Scientist: The target is a Cupin 2 conserved barrel domain protein from bacteria: MLSIVTPMVRHESEIESVEVKGEGISGVRKQILVGPNDGWQGYMRVFALEVGGNTPAHRHPWWHVNYVLEGEGTVFIDGVGHVVKAGSVAHIEGGKLHQFVNTGAVPLKFICLVPPEGDHY

The starting design is a 63-residue minibinder: SDAEEMWYYVFKYYAENPSLLPQFKKVVKRNRKILKKMKKKAKKGKLSKKGKLALALAAKAGQ

Predicted starting complex, target first:
């Protein structure tokens, strides 16, 4: 049921955007749209990368799925760059070395879906 | 390391796309702390082959 703090329907502008800080992370903001605290068995997150911004270069055991909302960029997966744009989908299996880089000229914005154990940055 | 390998591939991508030089310079500037750590590892003889290549590519962005 609707909680007094978390309406069932919200616009993204109502959701806190936080800077993602850490080694090898640059120009990244994150919004957690839906998560386990809402009774969902996963996280649906939005990342916004400034031009030249990047997520960390890392691997982890869980999968994630990405859907690009705006802009252009490149996702590097095990050393191979894949150009992405609005409408692009990526399914990155657990264990793959990966990094999103905004290689475009405007902000890059994408959805990131992960399992419940996957929200670490 | 995984990070040295990935930064090599990222910088290689920019080097292969010269029209992206302004963005390449920005990426290098944004990640100066990582590059400084890699330079220190190079002086100790502990930087991977791909790490050395990444440093060389990053230096070209400053030219």
């Amino acid at each position: 049921m609707l909680s007094i703090v978390t309406p069932m329907v919200r616009h993204e502008s109502e959701i806190e955007s936080v800077e993602v800080k850490g080694e090898g992370i640059s120009g990244v903001r994150k919004q957690i749209l839906v998560g386990p605290n809402d009774g969902w068995q996963g996280y649906m997150r939005v990342f916004a990368l400034e031009v030249g911004g990047n997520t960390p270069a890392h691997r982890h055991p869980w999968w994630h799925v990405n859907y690009v909302l705006e802009g252009e960029g490149t996702v590097f997966i095990d050393g191979v760059g894949h150009v992405v744009k609005a409408g692009s989908v990526a399914h990155i299996e657990g264990g793959k070395l990966h990094q999103f880089v905004n290689t475009g000229a405007v902000p890059l914005k994408f959805i990131c879906l992960v399992p419940p154990e996957g929200d670490h940055y | 390391s995984d990070a040295e390998e990935m930064w090599y591939y990222v910088f290689k991508y920019y080097a292969e796309n010269p029209s992206l030089l302004p963005q390449f310079k920005k990426v290098v500037k944004r990640n100066r702390k990582i590059l400084k750590k890699m330079k220190k590892k190079a002086k100790k003889g502990k930087l991977s082959k791909k790490g050395k290549l990444a440093l060389a590519l990053a230096a070209k962005a400053g030219q």

How does it sit?

Colleague: All the structures and binding effects here are computed, not measured. The binder's first helix lies across target strands, with M6, V10 and Y13 around target F76. Its second helix follows the target loops at E50 to N54 and E23 to S26.

Scientist: How would M to K at position 6 change engagement with the target?

Colleague: It greatly weakens predicted engagement. Binder M6 nestles among target A57, F76, L97, H98 and Q99, and with lysine no reliable pose emerges. Burying a charge in this largely nonpolar pocket is probably costly.

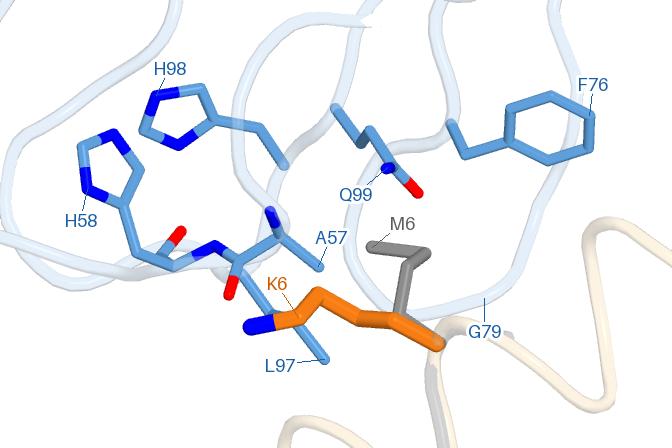
M to K at position 6, overlaid on the earlier pose near target F76 and L97, with the old side chain gray, the new orange and target residues blue. Only one of the repeated predictions is pictured each time, with dashes for its possible hydrogen bonds; the text goes by what most predictions agree on, which may be fewer bonds.

Scientist: True or false: Y to L at position 9, V to K at 27 and R to H at 30 make a weaker binder.

Colleague: True, far weaker in the predictions. Binder Y9 and V27 touch target G79 and G52 respectively, while binder R30 pairs with target E50 and hydrogen-bonds to the V51 backbone. Histidine may fall short of those partners, but the variant's placement is uncertain and no mutation is isolated.

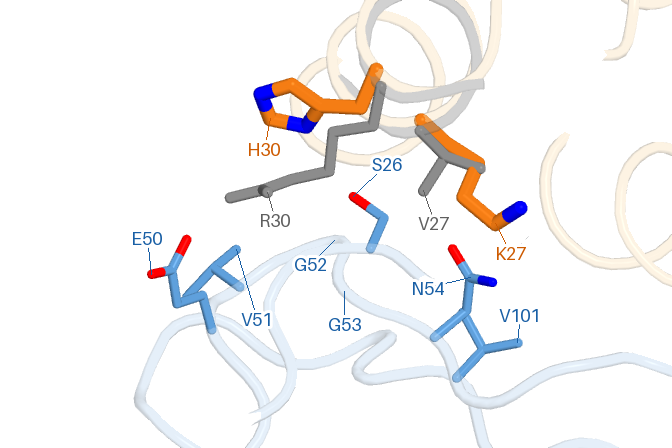
R to H at position 30 and V to K at 27, overlaid on the earlier pose near target E50, V51 and G52.

Scientist: Would W to F at position 7 hurt the binder's grip?

Colleague: Yes, modelled binding weakens. Binder W7 rests against target N54 and Q99. A smaller ring may cover them less well, though there is no dependable pose to check.

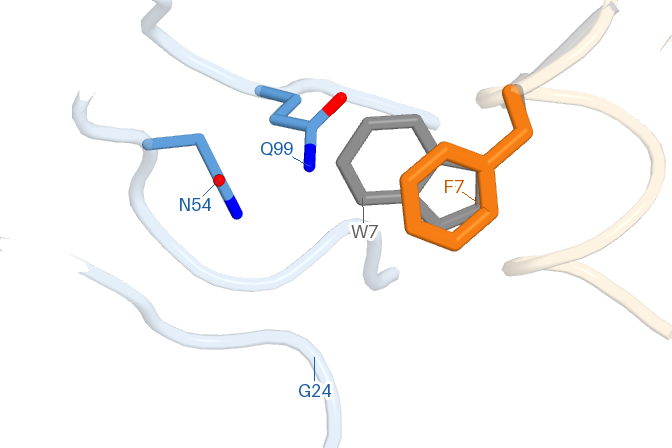
W to F at position 7, beside target N54 and Q99.

Scientist: Does N to Y at position 31 give a poorer binder than the running best?

Colleague: Yes, it is predicted to be poorer. Binder N31 hydrogen-bonds to target N54, a pairing that bulky tyrosine probably cannot reproduce. How this variant docks is unclear.

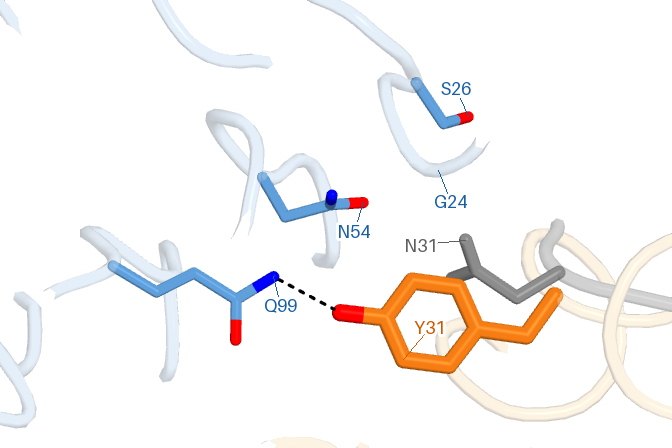
N to Y at position 31, near target S26 and N54.

Scientist: What's the outcome of Q to L at position 23, I to N at 34 and K to N at 37?

Colleague: A reduction in expected binding. Binder Q23 only grazes the target, I34 leans on target G24, and binder K37 forms a salt bridge with target E23. With three mutations and no settled pose, the cause stays open.

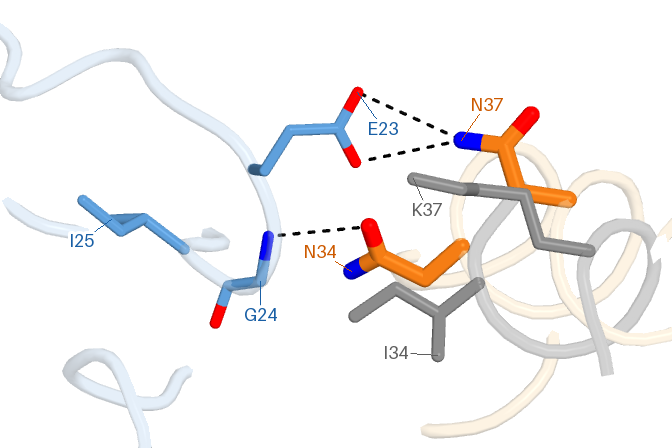
I to N at position 34 and K to N at 37, near target E23 and G24.

Scientist: Claim: with I to K at position 34 alone, binding about equals the running best. True or false?

Colleague: False; it is computed to bind worse, with an uncertain pose. Lysine may suit target G24 less than isoleucine does, despite the acidic target E23 nearby.

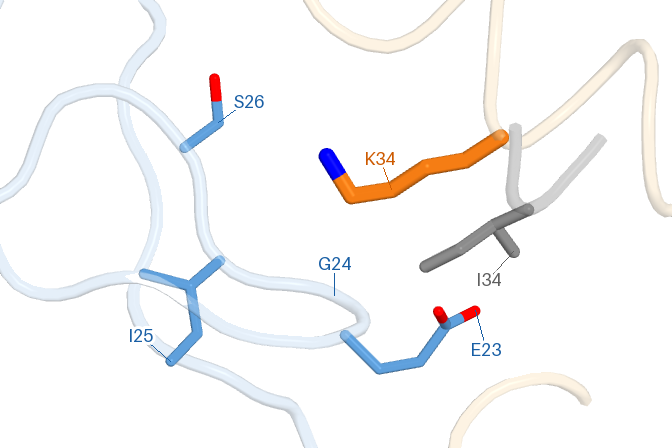
I to K at position 34, near target E23 and G24.

Scientist: How would V to H at position 27 change engagement?

Colleague: It strengthens predicted engagement and becomes the running best. Valine simply touches target G52. Histidine hydrogen-bonds to that residue's backbone and reaches target N54 and V101, which plausibly explains the gain.

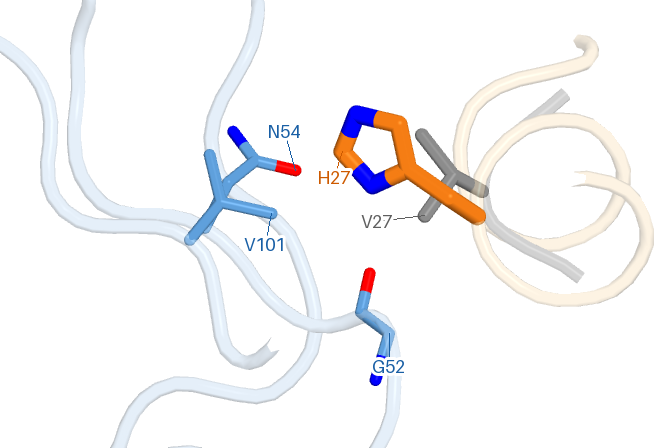
V to H at position 27, with target G52, N54 and V101.

Scientist: True or false: adding K to Y at position 26 weakens binding.

Colleague: True, as modelled. Lysine contacts target V51, and tyrosine adds target G52, but binder R30 loses its hydrogen bond to the V51 backbone. That loss may outweigh the extra packing.

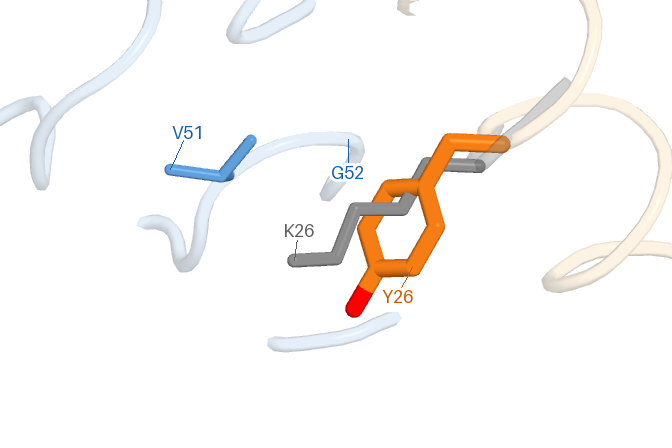
K to Y at position 26, beside target V51 and G52.

Scientist: Would V to I at position 10, H to L at 27 and N to S at 31 hurt the grip?

Colleague: Yes, predicted binding falls sharply, leaving no trustworthy pose. Binder V10 sits against target F76 and V101, where isoleucine might crowd. Leucine cannot make histidine's hydrogen bond, and serine may not reach target N54. Any of these could contribute.

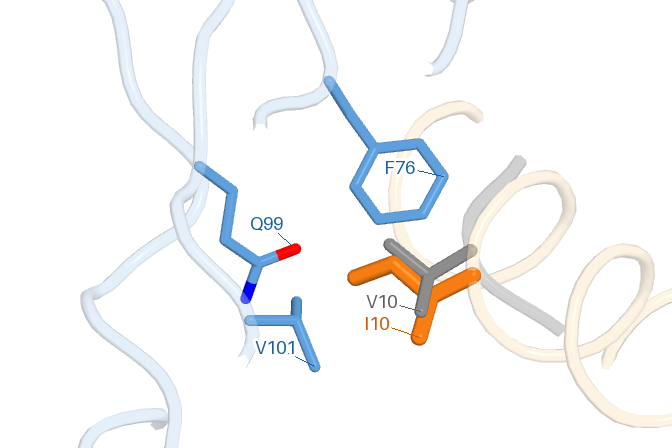
V to I at position 10, near target F76 and V101.

Scientist: With binder H27 in place, is N to Y at position 31 poorer than the running best?

Colleague: Yes, it is again predicted to bind worse. Tyrosine gives up the bond to target N54 and merely brushes target G52 and V101. Binder Y13 gains target G81, but binder K26 leaves target V51.

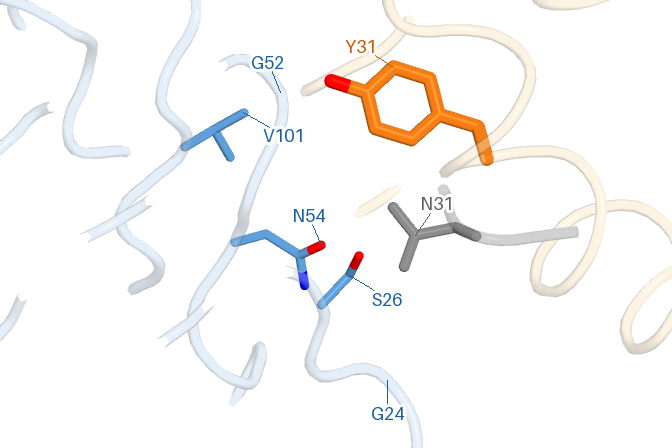
N to Y at position 31, near target G52, N54 and V101.

Scientist: What comes of Q to I at position 23, R to K at 30 and N to D at 31?

Colleague: A large predicted reduction, with no convincing pose. Binder Q23 is peripheral. Lysine keeps arginine's charge but lacks its branched hydrogen-bonding group, and aspartate lacks asparagine's donor. Both could disturb the target's E50 to N54 loop, though this step cannot separate the three mutations.

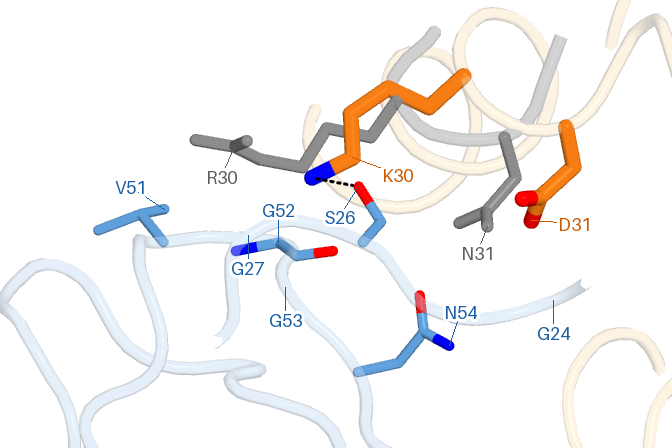
R to K at position 30 and N to D at 31, near target V51, G52 and N54.

Scientist: Claim: Y to S at position 9, Y to I at 13 and I to K at 34 leave binding about equal.

Colleague: False; computed binding is far worse and the docking unresolved. The binder's tyrosines cover target G79, T74 and F76, and its I34 now touches target E23. Losing both rings probably strips away packing, and lysine at 34 is already unfavorable alone in the starting design.

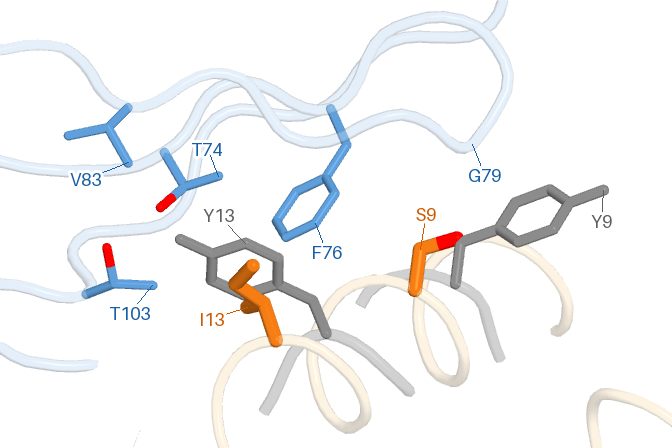
Y to I at position 13 and Y to S at 9, near target T74, F76 and G79.

Scientist: How would W to T at position 7, L to H at 20 and H to T at 27 change engagement?

Colleague: Predicted engagement barely changes, so the running best stays. Binder position 7 loses contacts that are already faint, loop position 20 still skims target T103, and binder T27 keeps the bond to target G52. Binder Q23 gains target T103 and a backbone bond to G104, perhaps offsetting lost packing at binder positions 27 and 34.

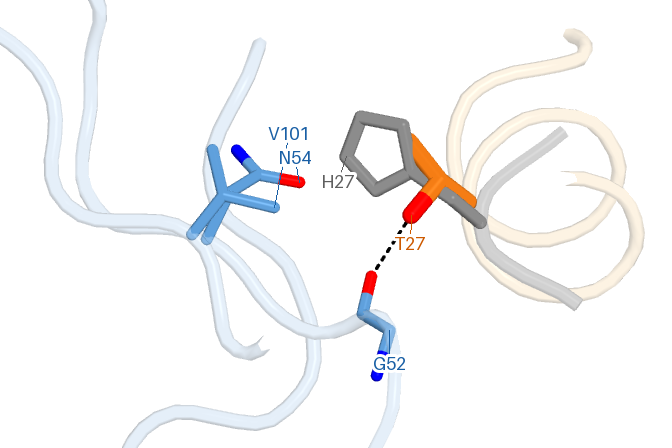
H to T at position 27, with target G52, N54 and V101.

Scientist: True or false: M to F at position 6 makes a weaker binder.

Colleague: True, much weaker by prediction, with no clear pose. Phenylalanine is nonpolar too, so the pocket by target F76 and L97 probably needs methionine's slim, flexible shape as well.

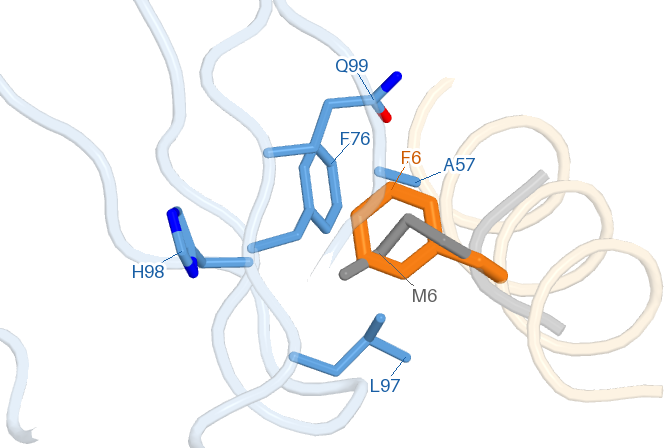
M to F at position 6, among target A57, F76 and L97.

Scientist: Would A to R at position 3, I to Q at 34 and K to G at 37 hurt the grip?

Colleague: No, the modelled grip improves, and all three carry forward. Binder A3 hardly reaches target A57, whereas R3 forms a salt bridge with target E23. Binder positions 34 and 37 both release E23: glutamine just brushes target G24, and glycine makes no lasting contact. This step alone cannot assign the credit.

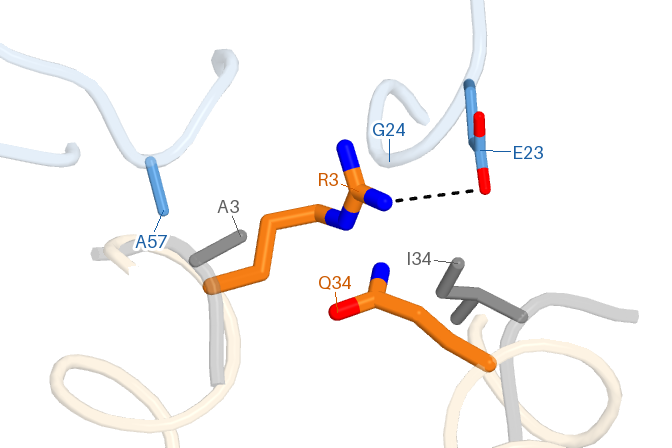
A to R at position 3 and I to Q at 34, near target E23, G24 and A57.

Scientist: Do Y to H at position 13, Y to H at 14 and Q to Y at 23 give a poorer binder?

Colleague: No, a predicted equivalent, so the running best stands. Binder H13 keeps target T74, F76 and G81. Binder H14 loses target T103, while binder Y23 spreads from T103 onto target G104 and A105, possibly compensating.

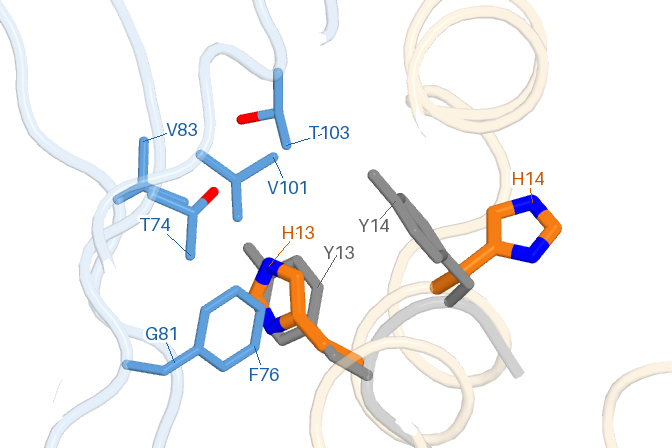
Y to H at positions 13 and 14, near target T74, F76 and T103.

Scientist: What's the outcome of R to A at position 3?

Colleague: A predicted improvement, and a new running best. The salt bridge to target E23 goes, and alanine only grazes target A57. Binder H27 loses its backbone bond to target G52, but binder D2 gains contact with target H58 and a bond to the R59 backbone. The small residue may let the helix tip settle closer.

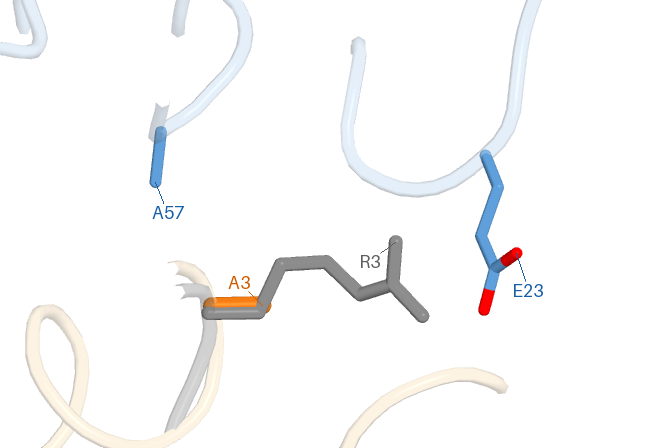
R to A at position 3, near target E23 and A57.

Scientist: Which design ranks highest overall?

Colleague: That one: SDAEEMWYYVFKYYAENPSLLPQFKKHVKRNRKQLKGMKKKAKKGKLSKKGKLALALAAKAGQ

It carries V to H at position 27, I to Q at 34 and K to G at 37, and is predicted to bind far better than the start, with a confident interface. With alanine restored at 3, the mutations at 34 and 37 evidently help as a pair, although their contacts don't explain why.

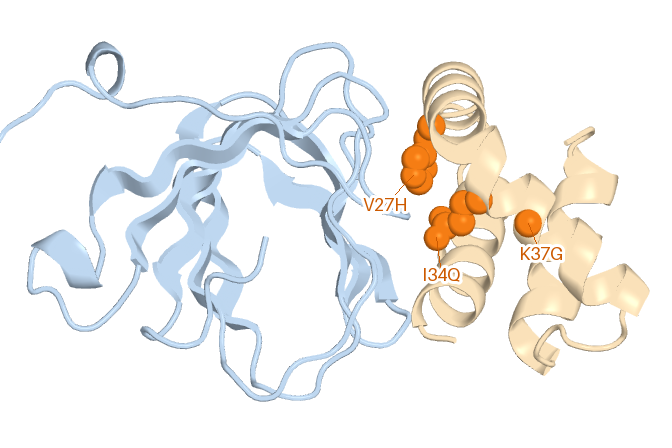
The final complex, with the target pale blue, the binder pale orange and side chains that differ from the start as orange spheres.

Scientist: So what does this target want from a binder?

Colleague: On the first helix, the predictions favor methionine at 6 in the pocket by target F76 and L97, flanked by valine at 10 and rings at 9 and 13. Acidic binder D2 and E5 pair with target R59, and alanine is preferred to arginine at 3.

On the second helix, they favor histidine at 27 against target G52, with threonine a possible alternative. They also favor arginine at 30 for target E50 and the V51 backbone, asparagine at 31 for target N54, and glutamine at 34 together with glycine at 37. A salt bridge to target E23 appears dispensable. They argue against lysine or phenylalanine at binder position 6, tyrosine at 26 or 31, and lysine at 34.